The binder covers a patch of the target made of an exposed β-strand, the loops around it and the start of a nearby helix. The target is a DUF2703 domain-containing protein from a candidate division KSB1 bacterium, possibly just one domain of it, and the binder is a 65-residue minibinder. Every structure here, and every effect on binding, is predicted by computation rather than measured.

Target sequence: MHIEFLYFRGCPNHEAARKLLFEVLRENRIKTTLHNIRIDSRDEAVAKRFLGSPTIRINGRDIDPSAEHRADFGMQCRVYLAGGKYTGMPSKEMIRSALQKALADSAAPTANAPNMERFTSPICC

Starting binder: DIDIREFIKDQKPFFRYAARMLEKRGEKSEVMKFRLPDGRALYFHVRLVYRKNGRPAVRIRRIRR

A model of the two together, with the target as the first chain:
Amino acid sequence: MHIEFLYFRGCPNHEAARKLLFEVLRENRIKTTLHNIRIDSRDEAVAKRFLGSPTIRINGRDIDPSAEHRADFGMQCRVYLAGGKYTGMPSKEMIRSALQKALADSAAPTANAPNMERFTSPICC
Amino acid sequence: DIDIREFIKDQKPFFRYAARMLEKRGEKSEVMKFRLPDGRALYFHVRLVYRKNGRPAVRIRRIRR
Repeated sequence: MHIEFLYFRGCPNHEAARKLLFEVLRENRIKTTLHNIRIDSRDEAVAKRFLGSPTIRINGRDIDPSAEHRADFGMQCRVYLAGGKYTGMPSKEMIRSALQKALADSAAPTANAPNMERFTSPICC
Repeated sequence: DIDIREFIKDQKPFFRYAARMLEKRGEKSEVMKFRLPDGRALYFHVRLVYRKNGRPAVRIRRIRR
């Protein structure tokens, strides 16, 4: 599992958002390297497809599903929508949902039946 | 339309921090850009001011484009 945390120092919400991300990771007992990426220029923001600070990606996918096809990159403060209200960072629930989806996608060959070839034959073995 | 007063109120911790950073950098003001989920951008002129008790604060003004 690969987690990226992208931020711009001009937008101070990244510290609170990082704490929120760590809280969700701990809830799920996930040990992984968090890649903190500071965006320092507009060219870098475009190159890294940075929609604004903070941005969180899990396995290369933005935690906000509605962001998938956006291209409005820049050195900017990212506004999120949660519960009909604009916020300066993702909600805890948005992070949880993205994490659960990533866990499900990576861990579950969905048709993975239990070992049914227990050699259906023997009761004794 | 977005409610600008509600947006500023919801971003109060952000602007409190912005005041301290302006003060630390020795700058009087800056333009801050916010990118909305629908792709619109809001621009605010943020100016460092001081309260009567000496604590830093900001005066915020939306820049219309």

The binder's first strand, K33 to L36, pairs with the target's strand through backbone hydrogen bonds to C77 and V79, and P37 follows in a loop. The binder's first helix lies alongside, reaching from the target's K85 and Y86 to its P12. Edits always name binder residues.

We begin with D10→K, under which the predicted affinity hardly moves. D10, in the binder's helix, forms a salt bridge with the target's K85, and lysine puts a like charge there instead. Such tolerance suggests that the pair contributes little, perhaps because water screens it. We keep the starting design.

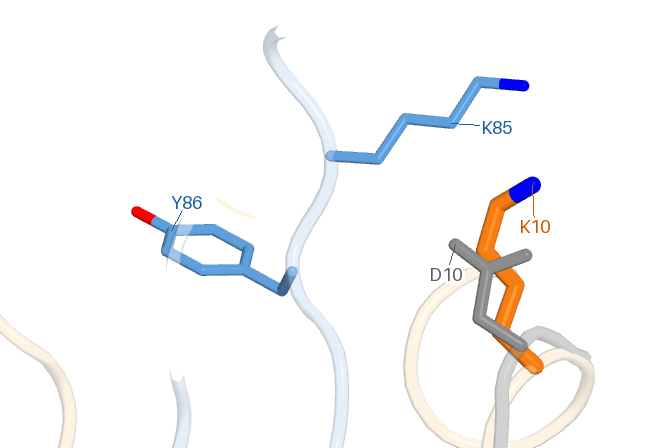
D10→K near the target's K85 and Y86, with the old side chain gray, the new one orange and target residues blue. The close-ups each come from a single predicted structure, whose polar contacts are dashed; the text goes by what most predictions agree on, which may be fewer bonds.

Swapping in F7→W/R35→K is expected to leave a weaker binder. In the helix, F7 rests against the target's V79 and Y86, whereas tryptophan touches only V79. On the strand, K35 retains arginine's salt bridge to the target's D72 and its backbone pairing, but drops the hydrogen bond to Q76. The binder's F14 also leaves the target's C77. Either edit could be responsible, and neither is kept.

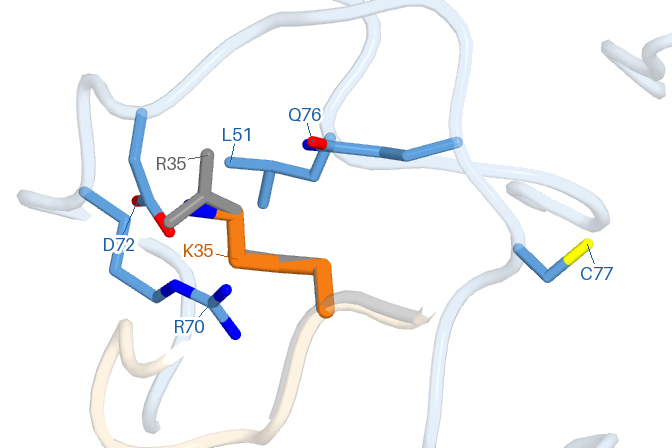
R35→K beside the target's D72, Q76 and C77.

In the modelled complex, the E6→V variant binds about as favorably as the best design so far. Neither glutamate nor valine at this helix position makes lasting contact with the target, which probably explains the indifference. E6 stays.

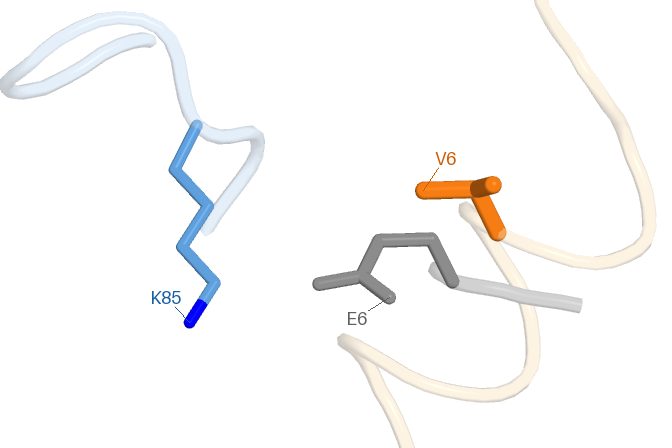
E6→V, with the target's K85.

The next step, K33→R/P37→K, is predicted to be severely detrimental to binding. K33, on the strand, hydrogen-bonds to the target's Q76, while P37 nestles against V79, Y80 and Y86. The variant cannot be placed reliably on the target, so we have no new contacts to read. A flexible, charged lysine may suit that hydrophobic patch poorly, but the edits cannot be separated, and both are dropped.

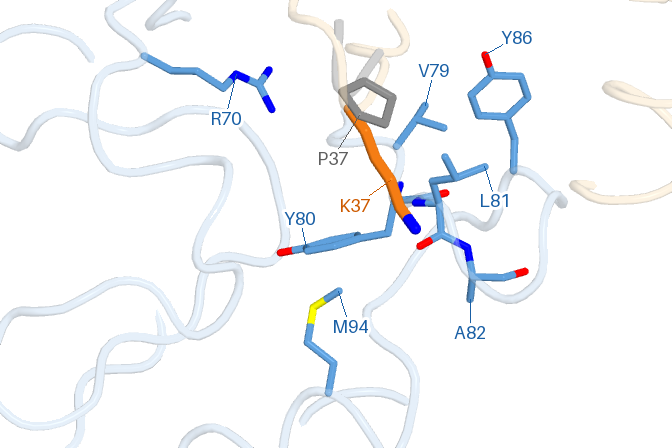
P37→K near the target's V79, Y80 and Y86, with the variant laid onto the earlier design's pose.

For F7→Y/L36→K, predicted binding shows no clear shift. Tyrosine preserves the helix's contacts with the target's V79 and Y86 and adds T87. Lysine at the strand's end gives up leucine's contact with V79 but retains Y86 and the backbone hydrogen bond to R70. Elsewhere, the binder's Q11 and Y17 gain hydrogen bonds to the target's N13 and R9 backbone, respectively, while its F14 leaves C77. Gains and losses may cancel, and the starting design stands.

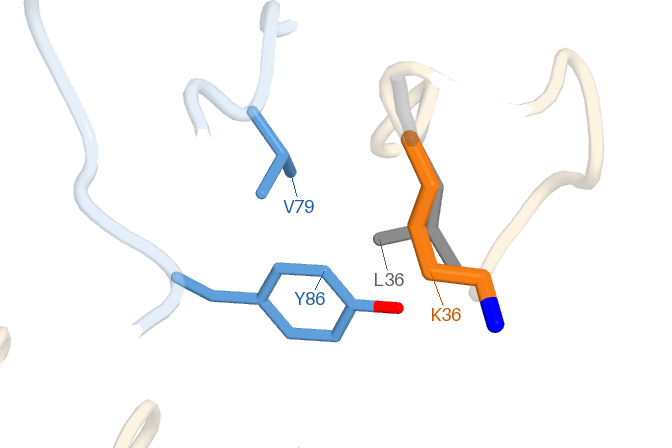
L36→K beside the target's V79 and Y86.

Under E6→R/R35→K, the computed affinity stays about level. Helix position 6 still makes no lasting contact, and K35 again holds the target's D72 while losing the hydrogen bond to Q76. Since R35→K is tolerated here, F7→W becomes the likelier cause of the earlier decline, though it is never tested alone. Neither edit is carried forward.

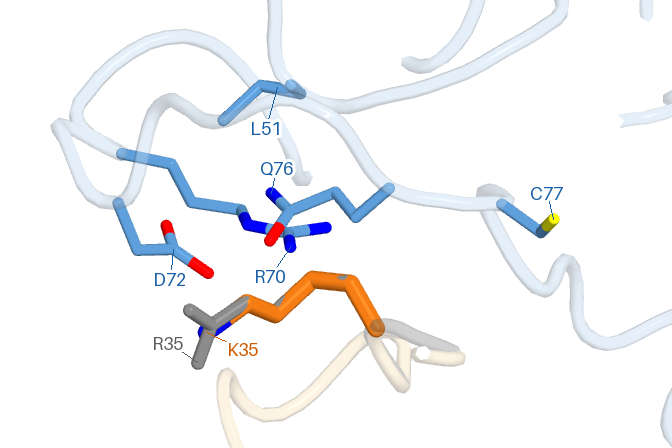
R35→K with the target's D72, Q76 and C77 around it.

Putting in I2→T should leave an about equally good binder, according to the prediction. I2, in the binder's N-terminal loop, leans on the target's Y86, and the smaller, more polar threonine lets go. That peripheral contact appears dispensable, but the design stays as it is.

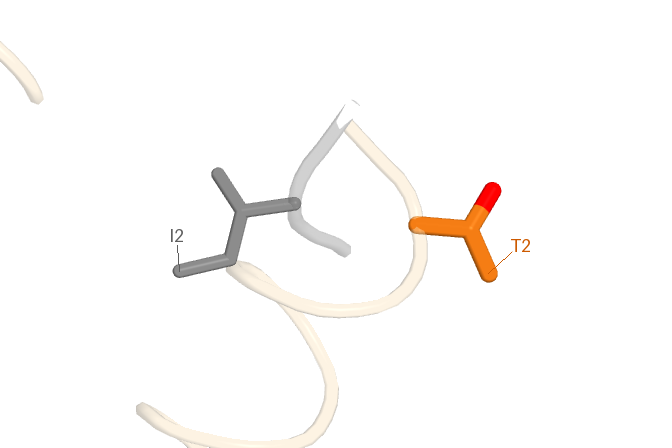
I2→T, with the old binder laid onto the new pose and no target residue close enough to draw.

Modelled with the target, the Y17→K variant binds more favorably than the best design so far. Tyrosine at this helix position simply lies against the target's P12. Lysine maintains that contact, hydrogen-bonds to the P12 backbone and forms a salt bridge with E15, while the binder's M32 also reaches P12. A long aliphatic stem with a charged tip plausibly suits a proline with an acid nearby. K17 is carried forward.

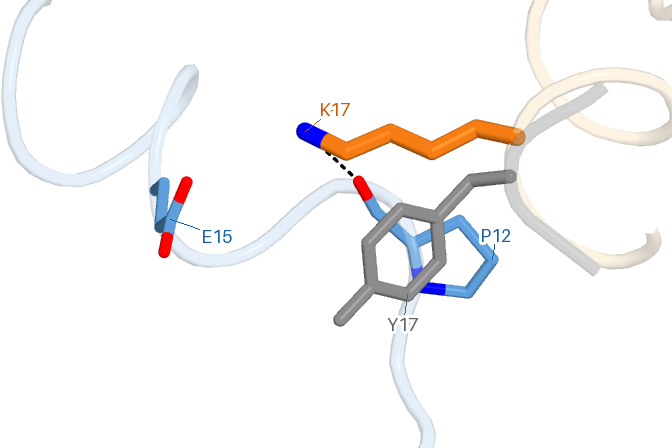
Y17→K beside the target's P12 and E15.

Applied to this new design, P37→W is predicted to be roughly neutral. Tryptophan retains the loop's contacts with the target's V79, Y80 and Y86 and its backbone hydrogen bond to R70, and extends to L81. The binder's D10 takes over from Q11 in bonding to the Y86 backbone, while K17 loses its hydrogen bond to P12. There seems to be room for a large ring, without net benefit, so P37 stays.

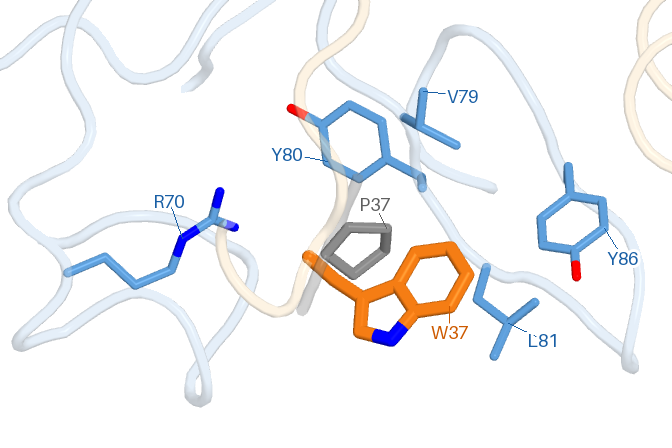
P37→W among the target's R70, V79, Y80, L81 and Y86.

With F7→M/P37→M, the predicted direction is downward. M7 in the helix touches the target's Y86 but no longer V79. M37 in the loop preserves proline's nonpolar contacts but loses the backbone hydrogen bond to R70, and the binder's L36 comes away from Y86. Trading rings for flexible chains may loosen this cluster, though we cannot apportion the loss. Both edits are discarded.

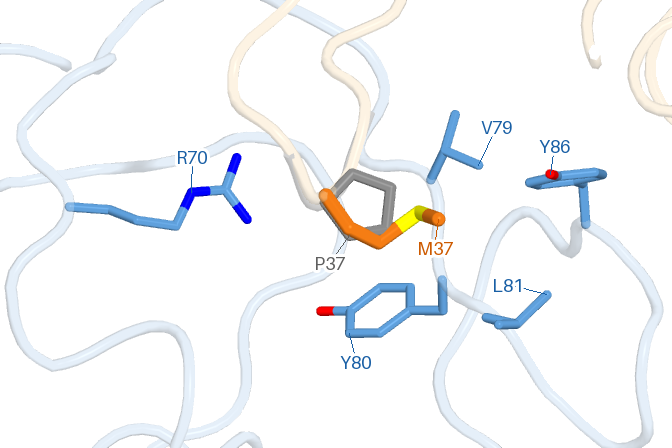
P37→M near the target's R70, V79, Y80 and Y86.

Under F14→P/A18→I, both in the helix, the modelled affinity falls. F14 covers the target's P12, N13 and C77, and proline holds none of them. Isoleucine makes fuller contact with P12 than alanine does, but the binder's M32 loses it. The vacated surface, along with proline's tendency to disrupt helices, is a plausible cause. Neither edit is kept.

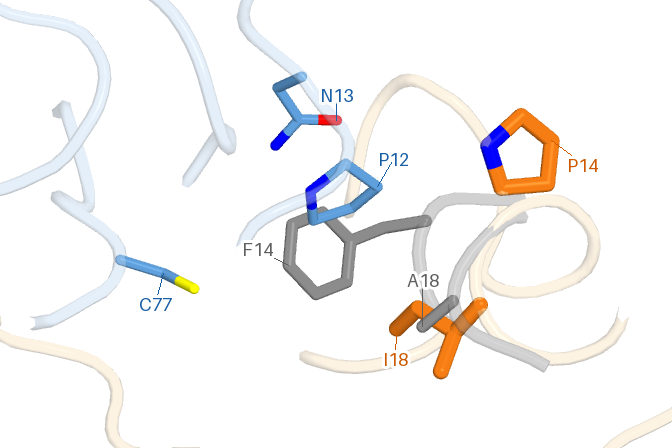
F14→P/A18→I facing the target's P12, N13 and C77.

Swapping in F14→E/R35→N is predicted to weaken the binder. E14 in the helix stays against the target's P12 and hydrogen-bonds to N13, but misses C77. N35 preserves the strand pairing and hydrogen-bonds to the target's D72 and L51 backbone, while giving up the salt bridge and the hydrogen bond to Q76. The new bonds may not repay the lost charge pair or the cost of partly burying a carboxylate. We stay with the Y17→K design.

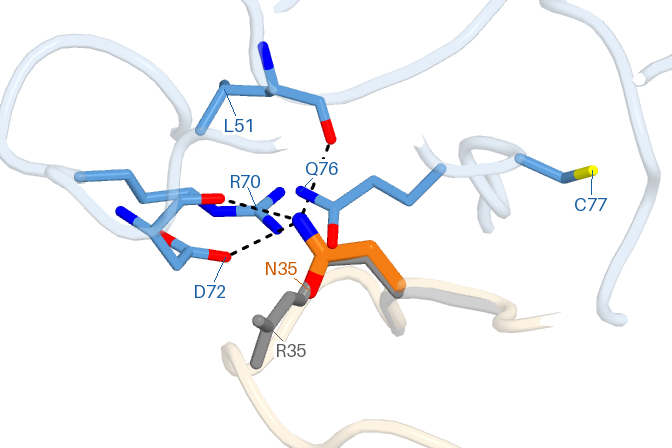
R35→N near the target's L51, D72, Q76 and C77.

In the computed complex, the F14→M/K33→P variant binds more favorably than the best design so far. M14 in the helix retains the target's P12 and N13 but not C77. P33 loses lysine's hydrogen bond to Q76, yet still rests against it and pairs with the C77 backbone. The binder's F7 gains the target's T87, while Q11 and K17 lose their hydrogen bonds to the target's backbone. These contacts do not explain the gain, although proline might stiffen the strand in a useful shape. Both edits go forward, and neither can be credited alone.

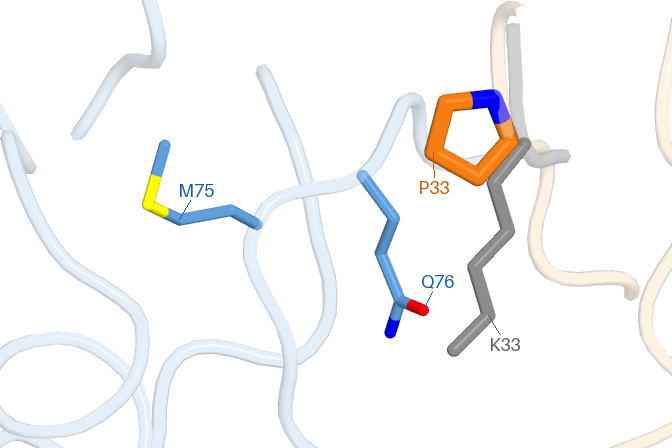
K33→P beside the target's M75 and Q76.

Applied to that design, F7→L/R35→Y is expected to be very damaging to binding. It removes the helix's aromatic ring from the target's V79, Y86 and T87, and the strand's positive charge from D72. No dependable binding arrangement emerges, so the share of each loss is unknown. The edits are dropped.

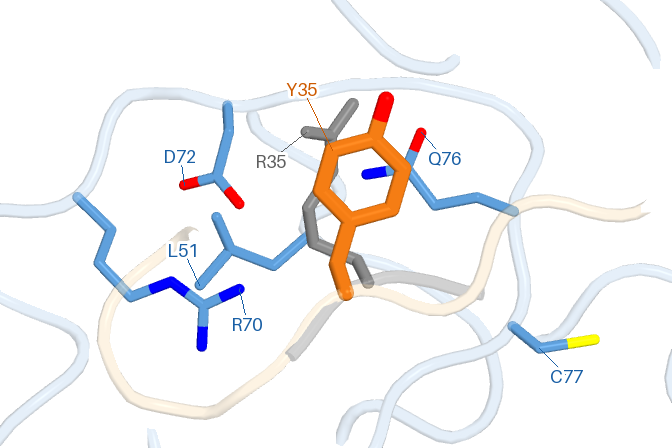
R35→Y near the target's R70, D72 and Q76.

For Q11→K/F34→V, predicted binding heads sharply downward. In the helix, Q11 only grazes the target's Y86, T87 and G88, whereas lysine lies against Y86 and hydrogen-bonds to its backbone. On the strand, F34 sits firmly on the target's C77 and V79, which valine scarcely reaches. The binder's F7 also loses T87, M14 loses N13, and D10 loses its salt bridge. A cavity left by the ring is a reasonable suspect, though Q11→K may contribute. Neither is kept.

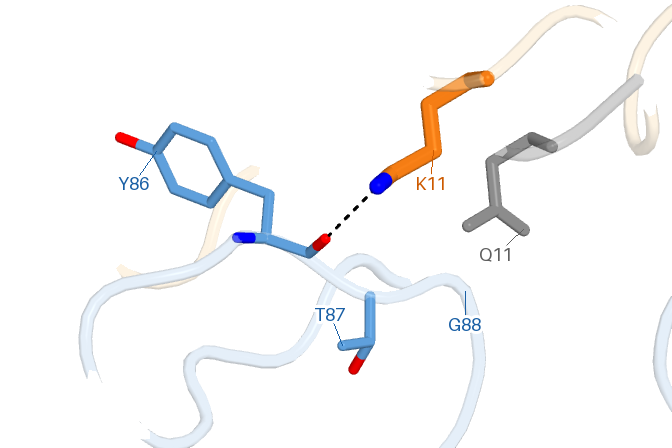
Q11→K beside the target's Y86, T87 and G88.

Under F34→W, the predicted affinity is essentially unchanged. Tryptophan keeps the strand's contacts with the target's C77 and V79 and spreads to R78 and G88, while the binder's M32 meets C77. The site seems to accept a larger aromatic without rewarding it, so F34 remains.

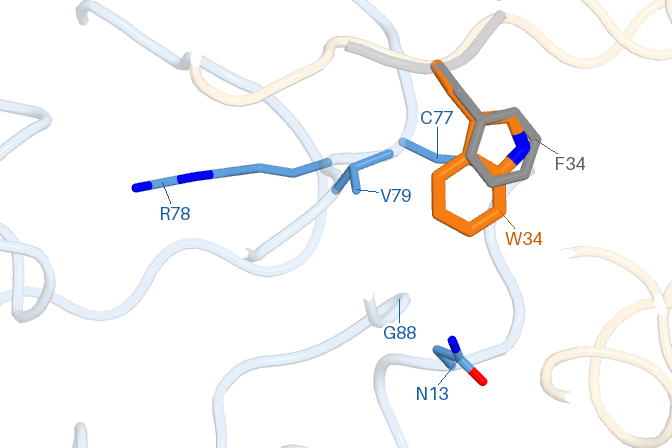
F34→W among the target's C77, R78, V79 and G88.

Swapping in K17→Y, which restores the original helix residue, is predicted to leave a much weaker binder. Both side chains touch the target's P12, but with tyrosine the binder's M21 loses P12 and F7 loses T87. K17 shows no persistent salt bridge in this background, so that bond cannot be the whole story. The ring may seat the helix less well, or a looser attraction to the target's E15 may matter. K17 stays.

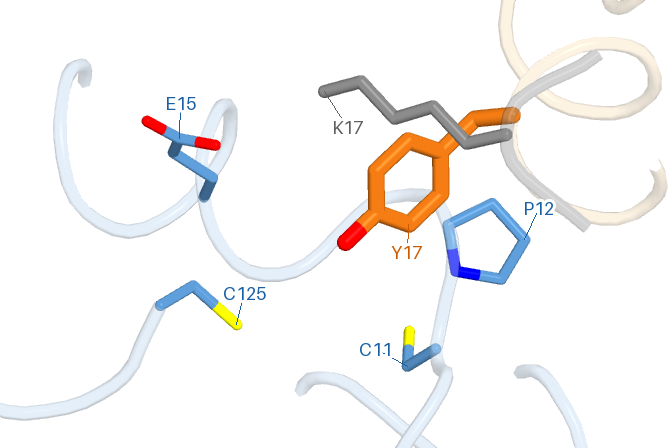
K17→Y near the target's C11, P12 and E15.

The best design overall carries F14→M/Y17→K/K33→P. It is predicted to bind far better than the start, with a confidently modelled interface.

Final binder: DIDIREFIKDQKPMFRKAARMLEKRGEKSEVMPFRLPDGRALYFHVRLVYRKNGRPAVRIRRIRR

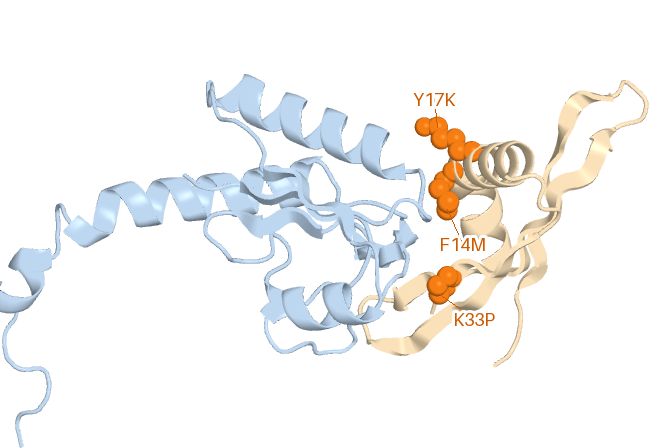
The whole final complex, with the target pale blue, the binder pale orange and the side chains that differ from the start as orange spheres.

For this target, the predictions favor a binder strand that pairs with C77 and V79, backed by hydrophobic cover for V79 and Y86. That means phenylalanine or perhaps tyrosine at binder position 7, a large aromatic at 34, and proline or tryptophan at 37. Position 35 appears to want arginine or lysine facing the target's D72. Over the target's P12, the clearest preference is lysine rather than tyrosine at binder position 17, while methionine at 14 and proline at 33 are favored as a pair. Binder positions 2, 6 and 10 tolerate the changes tried.

The things to avoid, mostly inferred from paired edits, are a small side chain at 34, an uncharged one at 35, proline or glutamate at 14, tryptophan or a nonaromatic residue at 7, and lysine or methionine at 37. Extra contact area alone brings no predicted gain at 34 or 37, so the better guide is to keep the hydrophobic patch covered and the strand paired.